# Mutating an antibody against a DUF1858 domain-containing protein

The target, a DUF1858 domain-containing protein: MAEKKITKDMTISEVLNKYPETILVFSKFNIGCAGCFAAAFEKIEDIARVHGTDVKELLKELNDIIKKKK

The starting antibody Fv: VH: EVQLVESGGGLVQPGGSLRLSCAASGFDFGLYWIHWVRQAPGKGLEWVASIVPAIGETSYADSVKGRFTISADTSKNTAYLQMNSLRAEDTAVYYCARQDYGGDSPSGGGDPLLSYWGQGTLVTVSS VL: DIQMTQSPSSLSASVGDRVTITCRASQSIRNALAWYQQKPGKAPKLLIYSASRLASGVPSRFSGSRSGTDFTLTISSLQPEDFATYYCQQIYTSVWTFGQGTKVEIK

Modelled complex:
Amino acid sequence: MAEKKITKDMTISEVLNKYPETILVFSKFNIGCAGCFAAAFEKIEDIARVHGTDVKELLKELNDIIKKKK
Amino acid sequence: EVQLVESGGGLVQPGGSLRLSCAASGFDFGLYWIHWVRQAPGKGLEWVASIVPAIGETSYADSVKGRFTISADTSKNTAYLQMNSLRAEDTAVYYCARQDYGGDSPSGGGDPLLSYWGQGTLVTVSS
Amino acid sequence: DIQMTQSPSSLSASVGDRVTITCRASQSIRNALAWYQQKPGKAPKLLIYSASRLASGVPSRFSGSRSGTDFTLTISSLQPEDFATYYCQQIYTSVWTFGQGTKVEIK
């Protein structure tokens, strides 16, 4: 069965809490204030839209990094 | 267990320099915001600077911009605060703290939090 | 920068008293406020986050609330171990600021 995946409906803080390595991906996509309150409750899809980032690309990178990190 | 241990404090004259260290253990050091927070004797807390060691992203309080530099060495799991052009008002206990995204949330996430603090190191700037 | 104005700066109270401390932000910070407890010679300890949520291991006599830019920390029945200094902190921007602190002393 596939590992639990990061989805567009998850918040940034939810993802970072479960998968700290994802800060590297958010940084790569210039999602800077990932630790501030404004980002903490924003969904991945909403933050991607605000930053002009392709949500499919972001989700792919997020799910790839957690697959490789053990 | 998460541990943060500050060192490098001491007595220094105004205009002098000092380098503080924050040795970290028990977590993946490069992936978390590390903060310096200071407290002047008998006064409140003042945030100073922060860094994400693996990516080098930093932030500074206006009171220290241009004089202090935060840095990190991921191979040593250590953050540093280089303090130059020190003034009497920089006298304080300097704490190192790790940011966490913890807390009980229905979605499993929470606010950025300073959940882990070191013991502090005293810097005294005096003639 | 967002200024956090905390009041009172100190208070004296007896065990069993209800204690209320307030913190006002200079602009909207939504719920991005934390409360810390600090005892002499010790690092601060997180009590409340998101304005009203208790951190792990914090007794239920502590509570927090928000009304606009005004935030309140309440201790419903003061215990001997609660004599300490309390700080609020805004975490809304990447430039964090603390209130000046409220010292709670034994009467």

The site spanned the target's helical surface from Ser13 to Ser27, a loop from Gly32 to Gly35, and a helical stretch bearing Phe37 and Phe41. Antibody residues are labelled VH or VL and numbered sequentially along each chain; unlabelled residues belong to the target.

Initially, VH Leu31 and VH Tyr32 covered Pro20, VH Ile55 met Ser27, and VH Tyr101 lay across Ser13, Leu16 and Asn17. VH Pro112 rested against Phe37 and Ala40. All structures and binding effects described here were predicted by computation, not measured.

1. With VH Tyr32→Asn, VH Ser107→Thr and VL Tyr92→Gly, the mutant underperformed the starting design in silico. VH Tyr32 had leaned on Pro20, while VH Ser107 and VL Tyr92 had only grazed Glu14 and Phe37, respectively. The mutant could not be placed reliably on the target, and no single mutation could be blamed.

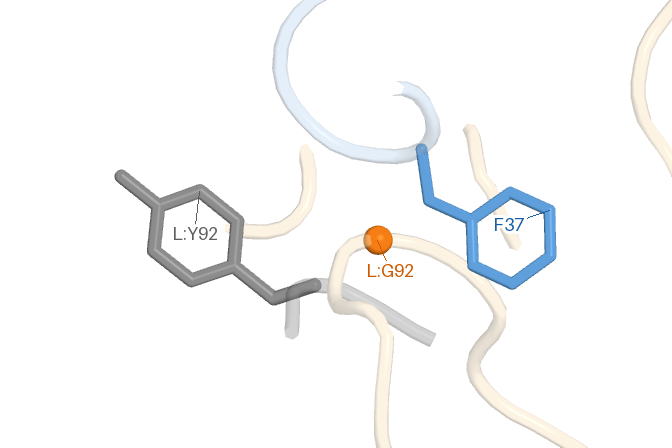
VL Tyr92→Gly beside Phe37, with the old side chain in gray, the new residue in orange and the target in blue. Each close-up shows one of several predicted models, with close polar atoms joined by dashes; the description keeps to bonds found in a majority of the models.

2. VH Ile55→Tyr lowered predicted affinity relative to the starting design. The tyrosine kept the contact with Ser27, hydrogen-bonded to its backbone and reached Lys28. These added contacts did not explain the decline.

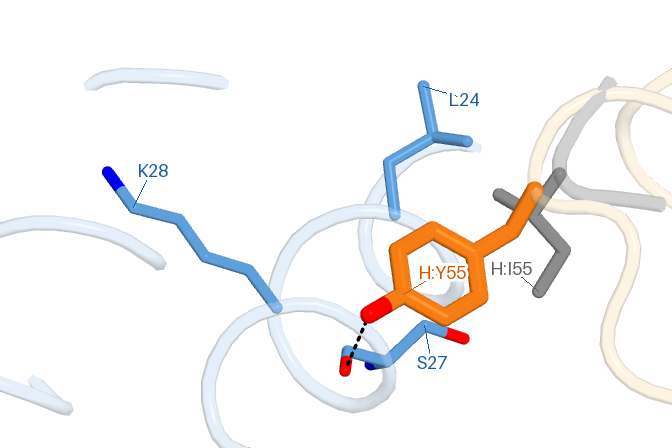
VH Ile55→Tyr near Leu24, Ser27 and Lys28.

3. Combining VH Glu57→Phe, VH Tyr101→Gly and VL Ser50→Glu made predicted affinity fall sharply, and no reliable complex emerged. VH Glu57 had only brushed Gly32, and VL Ser50 had lacked a consistent partner. Removing the ring that covered Ser13, Leu16 and Asn17 was a plausible cause, though this mutant did not isolate it.

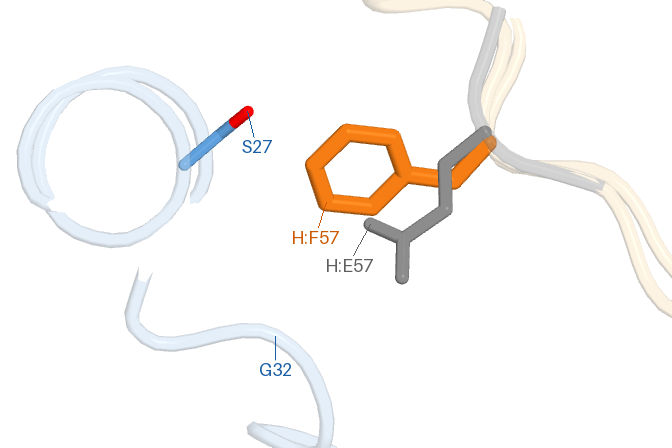
VH Glu57→Phe near Ser27 and Gly32, with the mutant superimposed on the earlier design's pose.

4. VH Tyr32→Arg, VH Ser107→Asp and VL Asn31→Phe together left predicted affinity about the same. The new phenylalanine reached Phe37 and Phe41, and VH Gln99 gained a hydrogen bond to the Gly35 backbone. However, the arginine only skimmed Pro20, and contact with Glu14 stayed marginal. Gains and losses may have cancelled, and the starting design was retained.

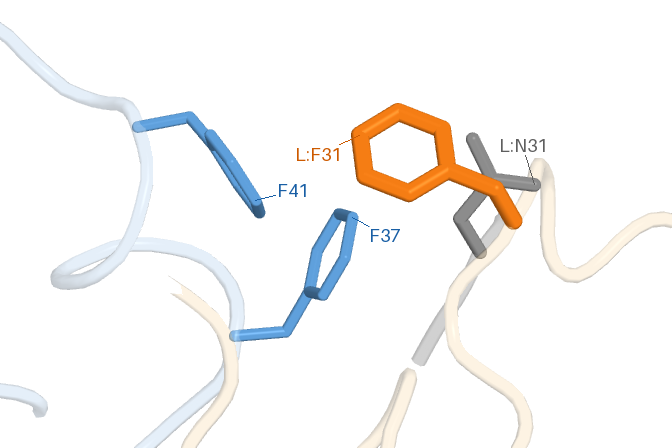
VL Asn31→Phe beside Phe37 and Phe41.

5. The VL Trp96→Pro mutant outperformed the starting design in silico and became the best design so far. The tryptophan had made no lasting target contact, whereas proline sat against Phe37. Its compact, nonpolar ring probably fitted this aromatic side chain better than the much larger indole did.

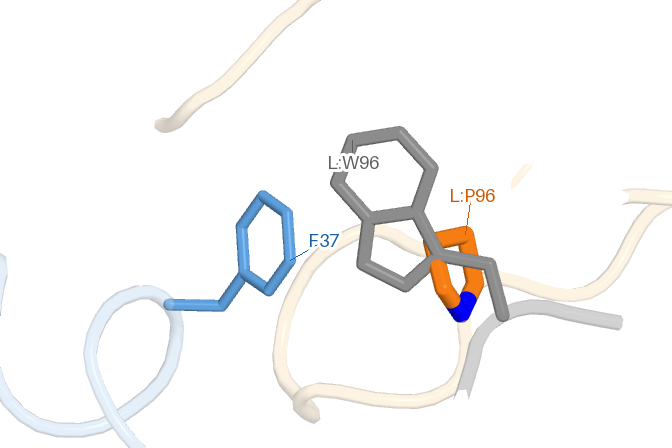
VL Trp96→Pro beside Phe37.

6. VH Asp111→Gly raised predicted affinity and was carried forward. The aspartate had pressed against Phe41, which glycine hardly reached. VH Tyr101 exchanged contact with Ser13 for Ile23, and VH Gly108 lost its backbone hydrogen bond to Asn17. The benefit may have come from removing a charge beside a hydrophobic ring, or from letting the loop bend differently.

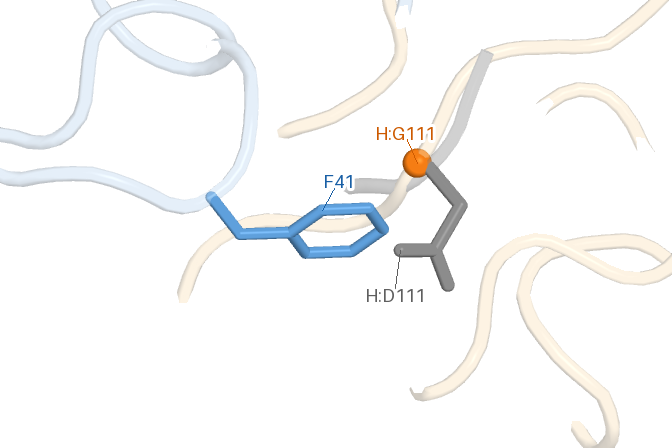
VH Asp111→Gly beside Phe41.

7. After VL Thr93→Ser, predicted affinity fell below that of the best design so far. A faint contact with Phe37 disappeared, although VH Pro112 gained contact with that ring and VH Tyr101 formed a backbone hydrogen bond to Ser13. These mixed changes offered no clear explanation.

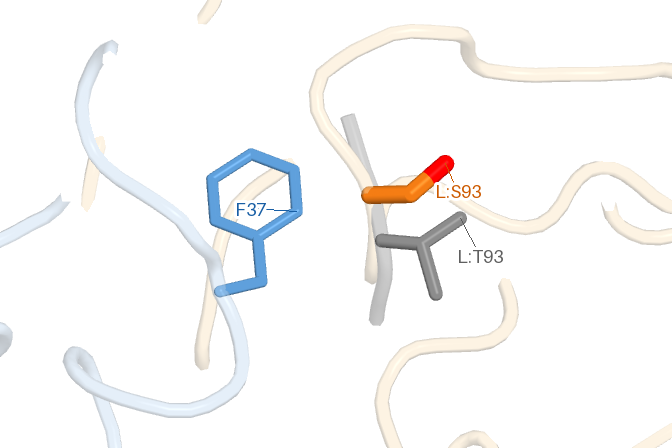
VL Thr93→Ser near Phe37.

8. The VL Ile91→Leu mutant roughly matched the best design so far in silico and was not kept. Leucine touched Phe37 more lightly than isoleucine had, while VH Pro112 picked up Phe41, perhaps in compensation.

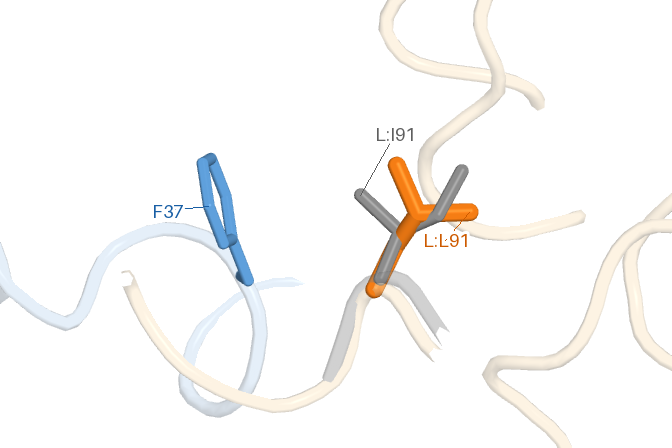
VL Ile91→Leu beside Phe37.

9. With VH Pro112→Val, VH Leu114→Phe and VL Ile91→Leu, predicted affinity rose, and all three were carried forward. Valine lay against Phe37, whereas the proline had by then been resting on Cys36. VL Leu91 also met Phe37 and VH His35 joined them, while VH Phe114 had no consistent target partner.

   Elsewhere, VH Leu31 gained Ile23 and VH Ile55 gained Leu24, as VH Tyr101 lost Ile23 and VL Arg30 lost Phe41. Fuller enclosure of Phe37 was a plausible reason for the gain. Because the VL mutation alone had been neutral, at least one VH mutation seemed necessary, but their effects were not separated.

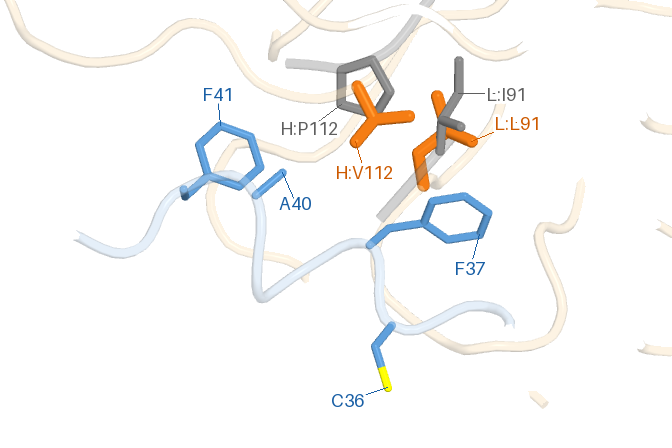
VH Pro112→Val and VL Ile91→Leu with Cys36, Phe37, Ala40 and Phe41.

10. The VH Tyr101→Val mutant underperformed the best design so far by a wide margin in silico. Valine kept Ser13 and Leu16 and touched Gly35, but lost both the packing and the backbone hydrogen bond with Asn17. Despite some new contacts elsewhere, VH His35 left Phe37, and VH Glu57 lost its contact with Cys33 and its hydrogen bond to Ala34. The short, branched side chain apparently could not replace the ring.

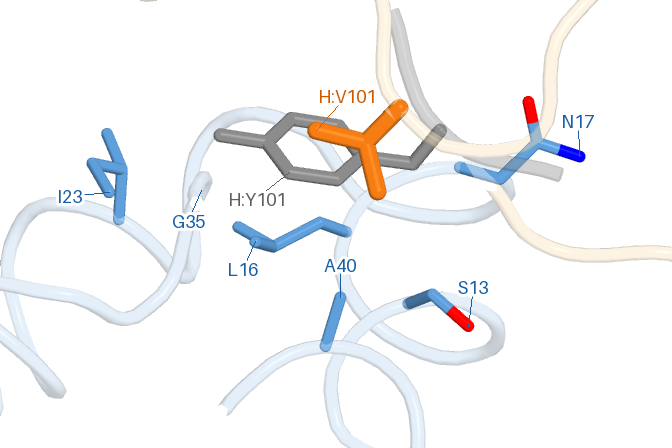
VH Tyr101→Val among Ser13, Leu16, Asn17 and Gly35.

11. VH Tyr101→Phe, VH Gly102→Ile and VL Arg30→His jointly lowered predicted affinity. Phenylalanine preserved the tyrosine's contacts, and VH Ile102 kept the backbone hydrogen bond to Ser13. Histidine, shorter than arginine and usually uncharged, lost the salt bridge to Glu42. That loss may have mattered, but packing also changed around Ile23 and Phe37, leaving the cause unresolved.

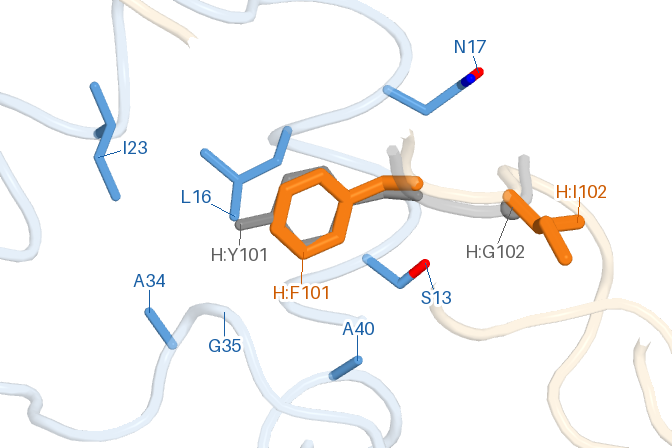
VH Tyr101→Phe and VH Gly102→Ile near Ser13, Leu16 and Asn17.

12. VL Leu91→Phe brought a steep fall in predicted affinity. Leucine had nestled against Phe37, but phenylalanine found no stable target contact. VL Ser50 also lost Phe41, and VH Tyr101 lost its backbone hydrogen bond to Asn17. A position that accepted both isoleucine and leucine probably lacked room for a rigid aromatic ring.

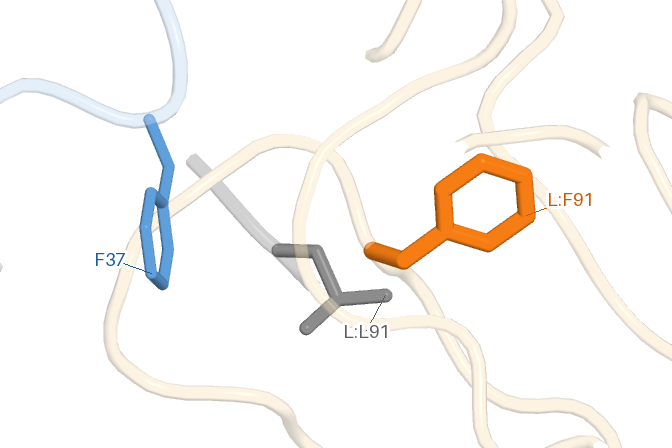
VL Leu91→Phe near Phe37.

13. With VH Ile55→Ser, the mutant underperformed in silico. Isoleucine had spanned Ile23, Leu24 and Ser27, whereas serine merely brushed Ser27. The small polar side chain probably left this largely hydrophobic patch poorly covered.

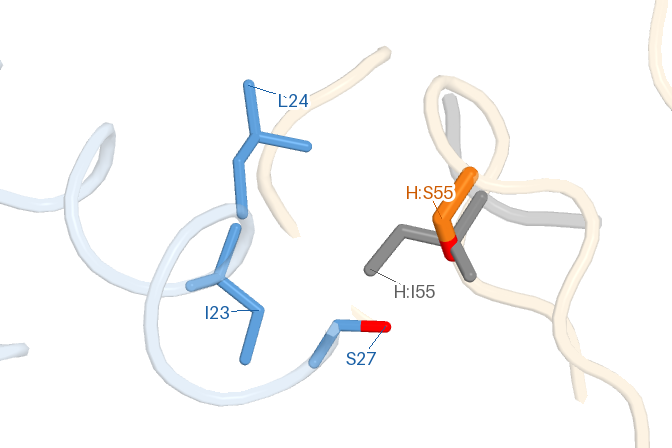
VH Ile55→Ser near Ile23, Leu24 and Ser27.

14. VL Thr93→Ser, now made in the design from mutant 9, left predicted affinity essentially unchanged and was not kept. Both side chains made only glancing contact with Gly35 and Phe37. The contrast with mutant 7 suggested that this mutation's effect depended on the surrounding sequence.

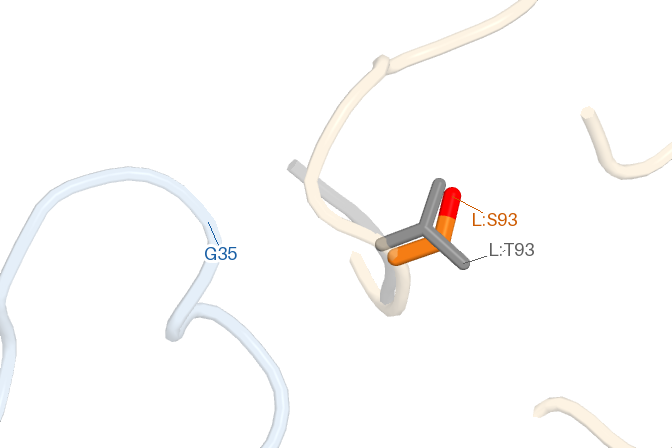
VL Thr93→Ser near Gly35.

15. On making VH Tyr101→Leu, predicted affinity fell far below that of the best design so far. Like valine, leucine contacted Ser13, Leu16 and Gly35 but lost Asn17. The antibody also shifted, separating VH Trp33 from Ala34, VH His35 from Phe37 and VH Ile55 from Leu24. Hydrophobicity alone seemed insufficient without the ring's reach and flat shape.

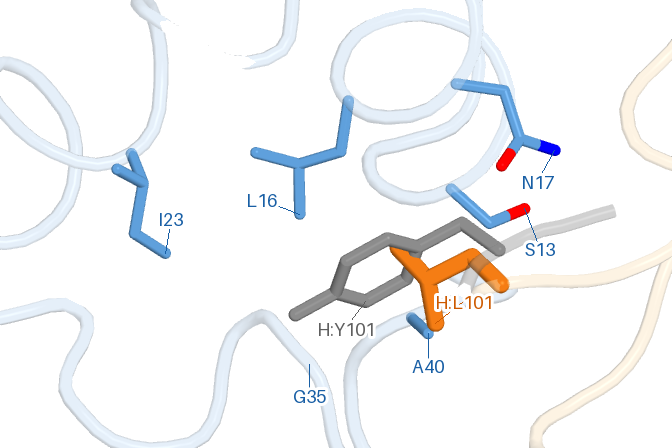
VH Tyr101→Leu among Ser13, Leu16, Asn17 and Gly35.

The best design overall was mutant 9, which far outperformed the starting design in silico. It carried VH Asp111→Gly, VH Pro112→Val, VH Leu114→Phe, VL Ile91→Leu and VL Trp96→Pro.

Its sequence: VH: EVQLVESGGGLVQPGGSLRLSCAASGFDFGLYWIHWVRQAPGKGLEWVASIVPAIGETSYADSVKGRFTISADTSKNTAYLQMNSLRAEDTAVYYCARQDYGGDSPSGGGGVLFSYWGQGTLVTVSS VL: DIQMTQSPSSLSASVGDRVTITCRASQSIRNALAWYQQKPGKAPKLLIYSASRLASGVPSRFSGSRSGTDFTLTISSLQPEDFATYYCQQLYTSVPTFGQGTKVEIK

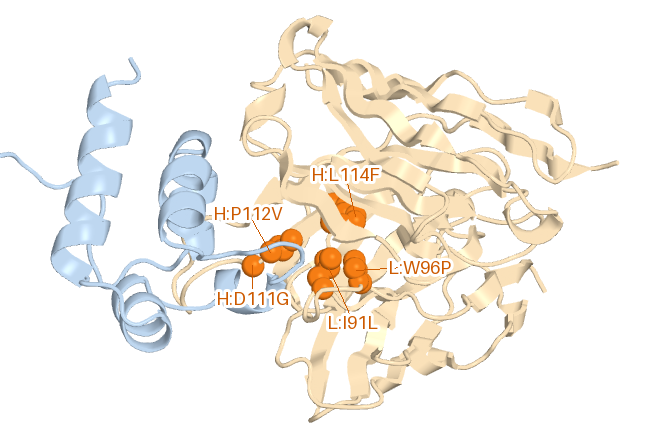
The final complex, with the target in pale blue, the antibody in pale orange and the side chains that differ from the start as orange spheres.

For this target, the predictions favored surrounding Phe37 with compact nonpolar side chains: VL Pro96, VL Leu91 and VH Val112, alongside the polar VH His35 and VH Gln99. Near Phe41, they preferred glycine to aspartate at VH position 111. Along the helical surface, they favored the aromatic VH Tyr101 across Ser13, Leu16 and Asn17, and the aliphatic VH Ile55 over Ile23, Leu24 and Ser27. The favored design also held a salt bridge from VL Arg30 to Glu42, though its value was never tested alone.

The predictions argued against small or aliphatic replacements for VH Tyr101, serine or tyrosine at VH position 55, and phenylalanine at VL position 91. They rewarded side chains whose shape suited the site more consistently than they rewarded extra bulk or extra contacts.